Mutations in a nanobody against cytochrome c oxidase assembly factor 6

The target was cytochrome c oxidase assembly factor 6 from Sordariomycetes.

Target sequence: MALLGLFKSEDEKRADELRQGTAVPKRAERQRCWDSRDKYFACLDKAGIIDALKDDKAAAKACKSESNEFEQNCAAQWVTHFKKYRLANYQKEQRLKALEAQGAVKMDSQVNFK

Starting nanobody, numbered sequentially along the chain: AVQLQASGGGFVQPGGSLRLSCAASGFISSINGMGWFRQAPGKEREFVSYIPILVDFAYYEDSVKGRFTISRDNSKNTVYLQMNSLRAEDTATYYCAATGSPNPVFEPEEYDYWGQGTQVTVSS

Structure prediction before any mutation:
Amino acid sequence: MALLGLFKSEDEKRADELRQGTAVPKRAERQRCWDSRDKYFACLDKAGIIDALKDDKAAAKACKSESNEFEQNCAAQWVTHFKKYRLANYQKEQRLKALEAQGAVKMDSQVNFK
Amino acid sequence: AVQLQASGGGFVQPGGSLRLSCAASGFISSINGMGWFRQAPGKEREFVSYIPILVDFAYYEDSVKGRFTISRDNSKNTVYLQMNSLRAEDTATYYCAATGSPNPVFEPEEYDYWGQGTQVTVSS
């Protein structure tokens, strides 16, 4: 009964390697990850969830299918990083909007990374 | 436009260390990630390392994993490459590059801005 679990197809082996982060992803594999990420983030946008790591229970409840697909197509390390990146980018945009509302210099002026 | 200034190259014996720096200026709010590439004479420019600007994550080409460390100081708009345990095959011109892509990218054509390069020579 366990014999079939010992012989994975080449596609299954590749997918495991990508999820574990042991393989360098090809462009098509990166695109599948990015596409599933975008679907998940669009779902989070509709649900009003900004910080998917802090609000992980709400995110999992509102966007279960999209979260599962995202995690299936991306290495776990990438899933965490994209969630952190989304929050960080939102915070950056809020700071820039606040500066514009105060009449600050045009957005193409030099600012610090962050 | 974004300007990148790379520095820190030099001559070092095998097993030695160097720290490269890349300072960014200009319209840097458009940058989402920075990386290092290297090119030996007669060879293609190859990926070395990548770091996103907004989060702590790093990617390394397999031959440098465990020896090189990429880092950043966002208050100085600067990215660093700490190169330890250097080998003769690490000899190359090292280029820093920046991308507006929100995704990690590993090919030279995916980068929008390039520094002048700094020479690293590893020989006894």

Every structure and effect on binding described here was computed, and should be read as a plausible estimate that was not measured.

1. F57Y+F106Y ranked worse than the starting design, which served as the reference. F57 in CDR2 had rested against target Q77, W78 and H81, and F106 in CDR3 against target R30 and W78. The mutant could not be placed reliably. The added hydroxyls may have been hard to accommodate around W78, but their effects were not separated.

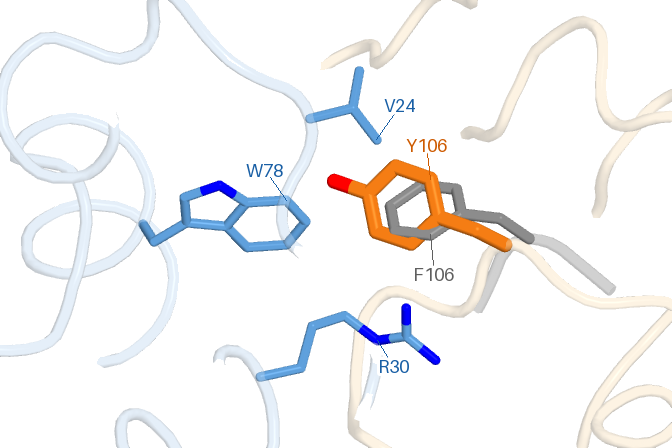
F106Y beside target V24, R30 and W78, with the old side chain in gray, the new one in orange and target residues in blue. Here and below, any dashes link polar atoms that lie close in one sampled model; the description keeps to bonds found in a majority of the models.

2. D56N+N103I decreased predicted affinity. D56 in CDR2 had made no lasting contact, whereas N103 in CDR3 had lain against target W34 and hydrogen-bonded to target R37. Isoleucine's side chain cannot form that bond, a plausible cause of the decline, although the double mutant gave no dependable structure.

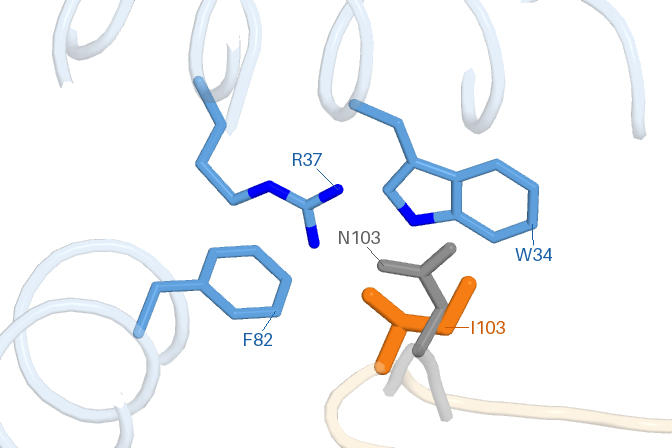
N103I with target W34, R37 and F82.

3. N32F, in CDR1, left the ranking about unchanged and was not kept. A hydrogen bond to target Y85 gave way to packing against the same residue, and the nanobody shifted. Binder L54 gained contacts with target H81 and K84, and binder K65 bonded to the backbone of target T22, while binder V55 left target K84 and binder F106 left target W78. Gains and losses apparently balanced.

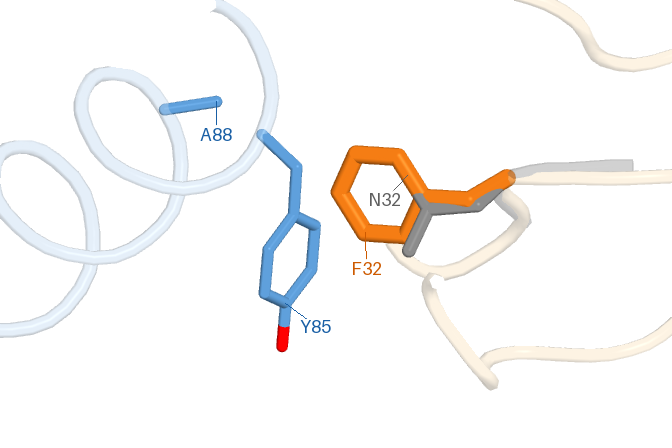
N32F near target Y85 and A88, with the old binder superimposed on the new pose.

4. With I53R, in CDR2, predicted affinity stayed much the same, and the reference stood. Isoleucine had packed against target F113, while arginine found no steady partner. In the shifted complex, binder V55 lost target K84, but binder F57 and K65 reached target G21 and T22, respectively, perhaps offsetting the lost hydrophobic contact.

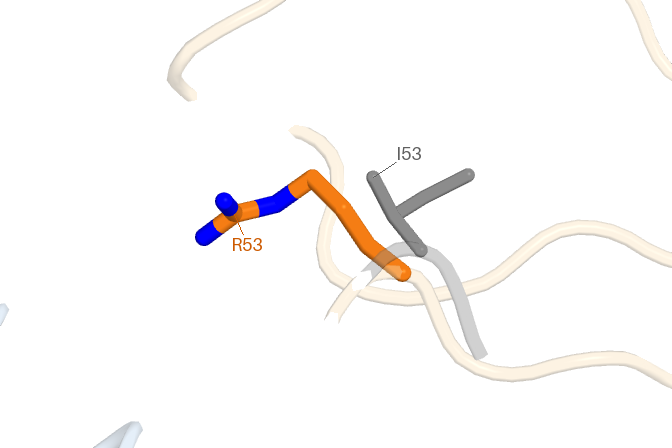
I53R, with the old binder superimposed on the new pose and no target residue near enough to draw.

5. Y59F+N103Y ranked worse. Y59 in CDR2 had both packed against and hydrogen-bonded to target W78. The mutations removed its hydroxyl and put a bulky ring where binder N103 had met target W34 and R37. Crowding there was a possible explanation, but no trustworthy complex emerged to show it.

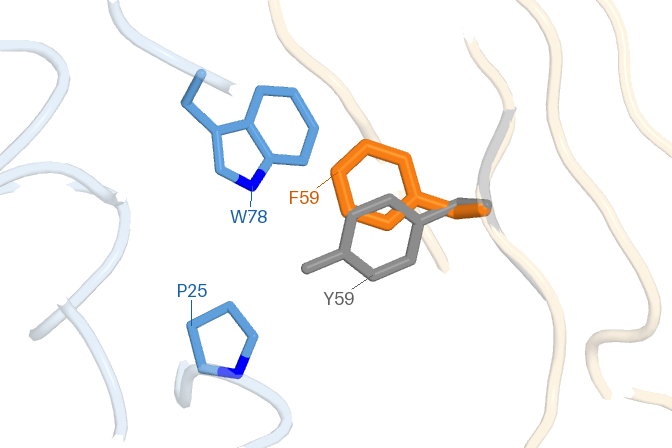
Y59F beside target P25 and W78, with the variant overlaid on the earlier design's pose.

6. V55I+Y59F ranked about level with the reference and was set aside. In CDR2, residue 55 moved from target K84 and Y85 to Q77 and H81. Binder F59 lost the hydrogen bond to target W78 but still touched it, along with A23, V24 and P25. Nearby packing also rearranged, and binder F106 lost target W78. The Y59 hydroxyl thus seemed dispensable, at least alongside I55.

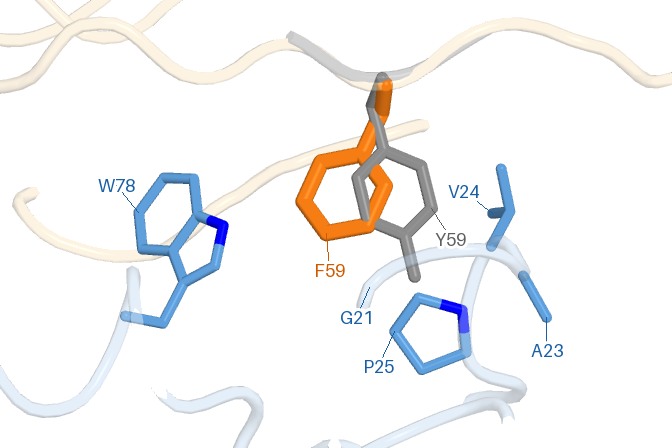
Y59F among target G21, A23, V24, P25 and W78, with the old binder superimposed on the new pose.

7. P52N increased predicted affinity, and the mutant became the reference. The CDR2 proline had made no persistent contact, whereas asparagine settled against target H81 and Y85, one helical turn apart. This packing, perhaps helped by a less constrained backbone, appeared to outweigh the loss of contact between binder F57 and target Q77.

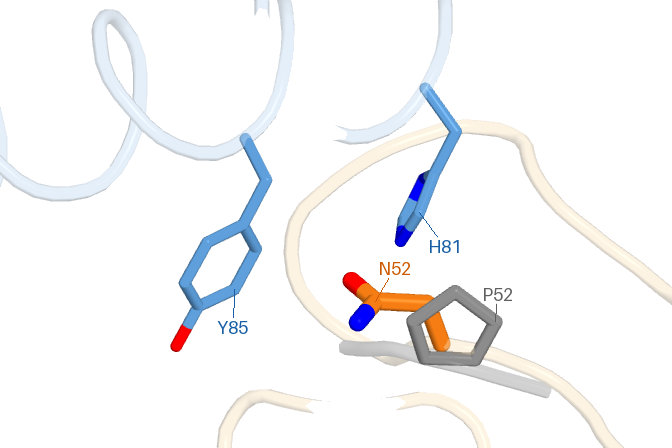
P52N with target H81 and Y85.

8. E107G, in CDR3, ranked worse than the new reference. There, the glutamate formed a salt bridge with target R30 and a hydrogen bond to the backbone of target R27. Glycine kept neither, which probably cost more than binder F57 recovered by touching target Q77 again.

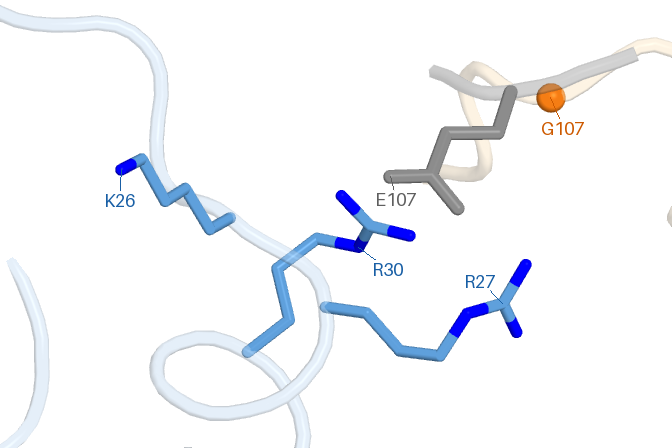
E107G near target K26, R27 and R30.

9. G26N+E107T made no appreciable difference to predicted affinity and was not carried forward. Threonine, like glycine, gave up the glutamate's contacts. In CDR1, however, where G26 had only grazed target D108 and S109, N26 packed against and hydrogen-bonded to target Q110. Binder F27 gained a backbone hydrogen bond to target V111 and packing on F113, and binder N32 packed against target Y85. These additions may have compensated.

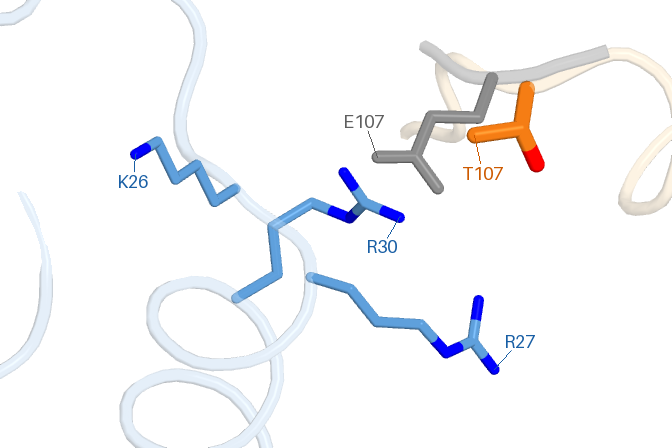
E107T near target K26, R27 and R30.

10. N103V sharply decreased predicted affinity, and the nanobody's position became uncertain. Valine is close to asparagine in size, but it branches near the backbone and lacks the amide that had bonded to target R37 beside W34. This single mutation suggested that losing N103 had also hurt in steps 2 and 5.

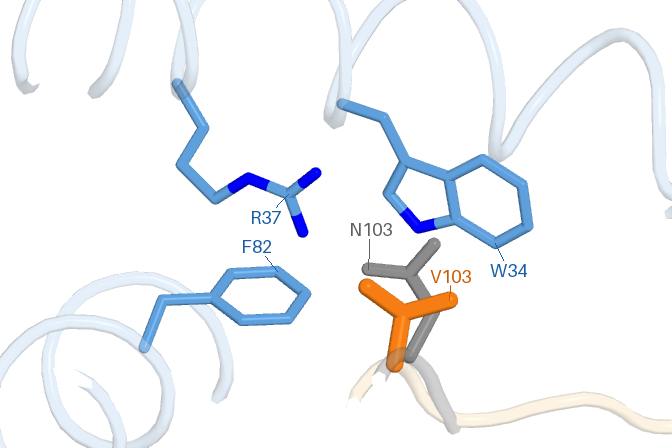
N103V with target W34, R37 and F82, the variant overlaid on the earlier design's pose.

11. F57Y on its own ranked worse. Phenylalanine had packed against target W78 and H81, but tyrosine retained neither and met Q77 instead. Binder Y59 also lost a hydrogen bond to the backbone of target A23. The extra hydroxyl seemed to disturb the ring's fit against the helix.

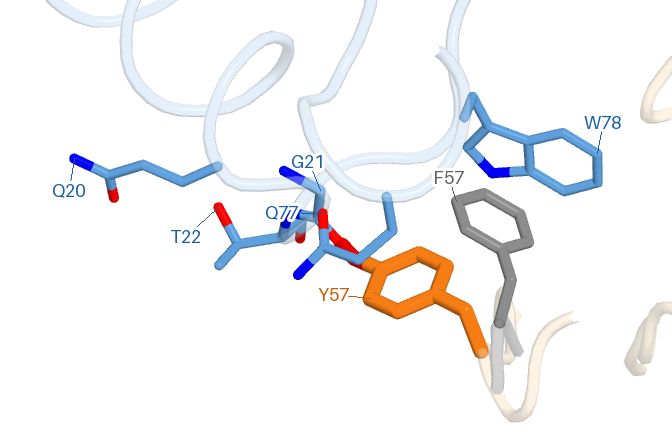
F57Y near target Q20, G21, T22, Q77 and W78, with the old binder superimposed on the new pose.

12. Predicted affinity decreased with N52P+G100T. The restored proline touched target H81 but not Y85, and CDR3 position 100 had no stable contact before or after. Among other rearrangements, binder F57 and P104 lost target H81, and binder V55 moved from target Y85 to H81. The decline agreed with step 7, though G100T may have contributed.

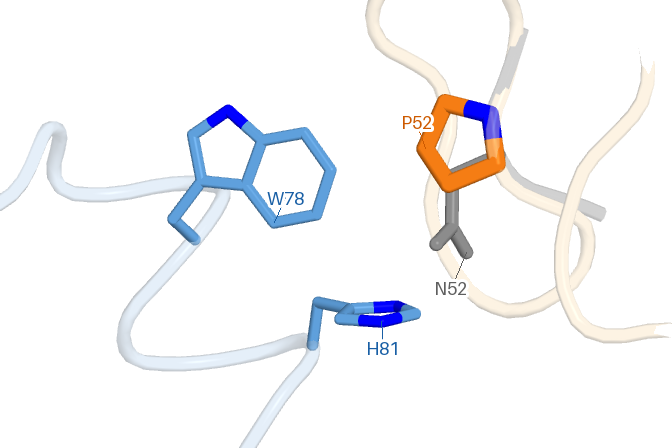
N52P beside target W78 and H81, with the old binder superimposed on the new pose.

13. L54K+E107K ranked far worse and yielded no reliable complex. L54 in CDR2 had covered target Y85, A88 and N89, a patch probably ill suited to a charge. Lysine at binder position 107 reversed the charge that had paired with target R30. Either mutation could have been responsible.

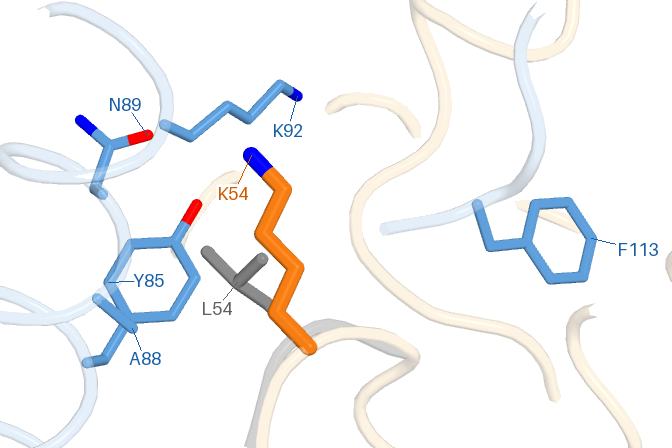
L54K among target Y85, A88, N89, K92 and F113, with the variant overlaid on the earlier design's pose.

14. E109D, in CDR3, ranked better and joined P52N in the reference. Glutamate had only brushed target R27, whereas aspartate formed a salt bridge with it, and binder E110 also came to rest against that arginine. The charge was unchanged, so the shorter side chain presumably positioned its carboxylate more favorably.

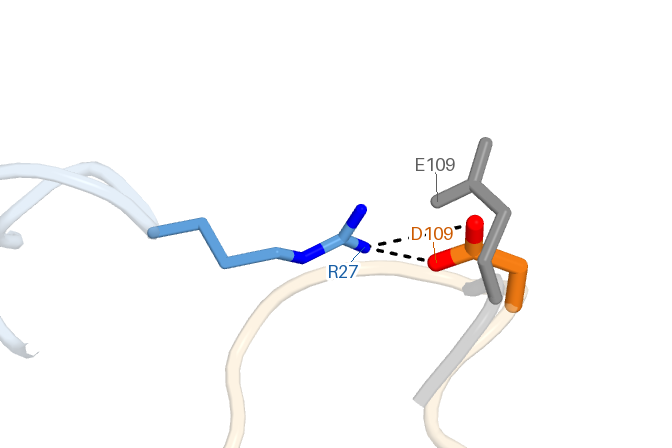
E109D with target R27.

15. F27L+F106L increased predicted affinity, and both mutations entered the reference. In CDR1, L27 gave up the contact F27 had made with target D108. In CDR3, L106 kept target P25, R30 and W78 but lost V24, as did binder F47. Binder E107 gained a salt bridge with target R27, and binder F57 regained target Q77. A smaller residue at 106 may have let the loops seat better, but neither mutation was tested alone.

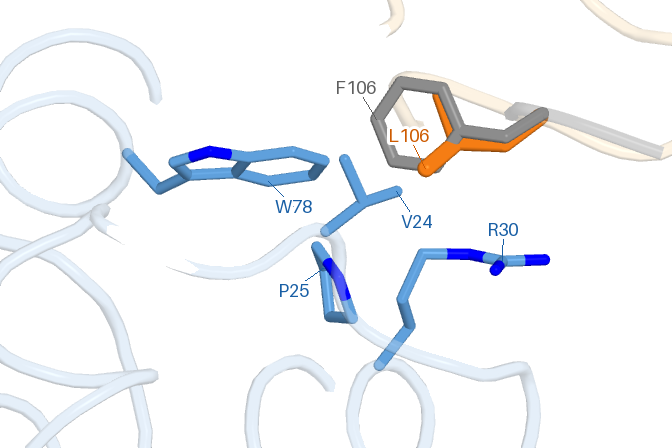
F106L among target V24, P25, R30 and W78.

16. F57Y+Y59R brought a large decrease in predicted affinity. Binder Y57 lost target Q77, although it kept W78 and H81 and hydrogen-bonded to W78. Binder Y59 had packed against target V24 and W78, which arginine only skimmed. Losing that ring probably added to the penalty seen for F57Y in step 11.

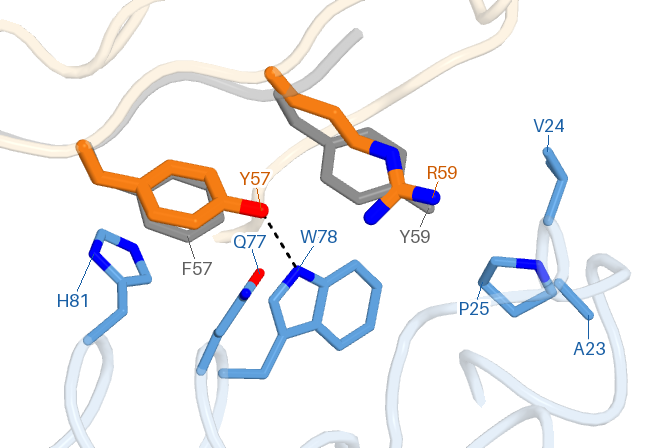
F57Y+Y59R with target A23, V24, P25, Q77, W78 and H81.

17. L106E+D109W ranked far worse. Binder E106 formed a salt bridge with target R30 but lost leucine's packing on P25 and W78, while binder W109 forfeited the salt bridge to target R27. Binder F57, P104 and E110 also lost packing contacts. Gains elsewhere, including a salt bridge from binder E107 to target R30, apparently could not make up the difference.

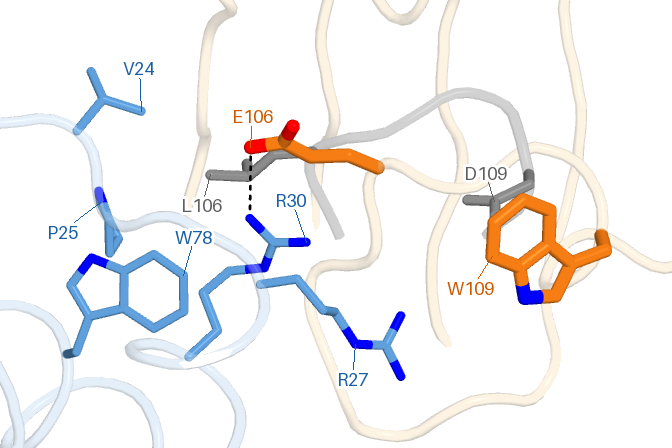
L106E+D109W with target V24, P25, R27, R30 and W78.

The best design was the reference from step 15, carrying F27L+P52N+F106L+E109D. It ranked far better than the starting nanobody, and its interface was predicted with confidence.

Final sequence: AVQLQASGGGFVQPGGSLRLSCAASGLISSINGMGWFRQAPGKEREFVSYINILVDFAYYEDSVKGRFTISRDNSKNTVYLQMNSLRAEDTATYYCAATGSPNPVLEPDEYDYWGQGTQVTVSS

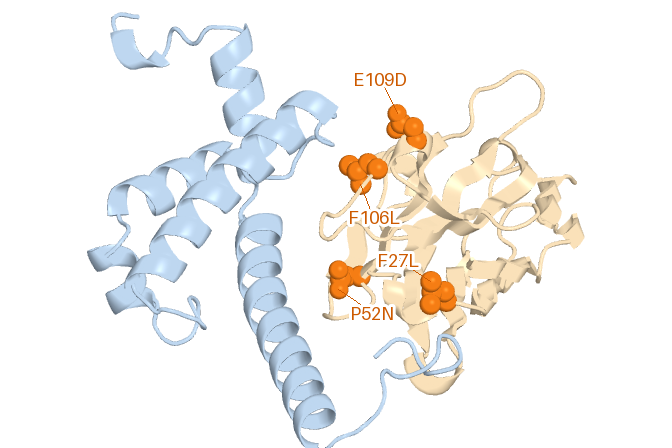
The whole final complex, with the target in pale blue, the binder in pale orange and side chains that differ from the start as orange spheres.

The predictions favored a binder that covered the target's helical face from Q77 to N89 with mostly nonpolar side chains: L54, V55, F57 and Y59 in CDR2, and P102, P104 and L106 in CDR3. Binder position 57 did better as phenylalanine than as tyrosine, and 59 appeared to want an aromatic ring. Asparagine was preferred at binder position 52, against target H81 and Y85, and especially at 103, against target W34 and R37.

Target R27 and R30 were best matched by acidic residues at binder positions 107, 109 and 110, with aspartate preferred at 109. Target F113 lay among binder A24, I28, I31, M34, I53, N74 and N77, although the I53 contact could be lost with little predicted effect.

The predictions argued against replacing binder N103, adding a hydroxyl to F57, or removing the CDR3 acids without compensation. Charged residues at binder positions 54, 59 and 106 also accompanied large predicted losses, though each was tested only alongside another mutation.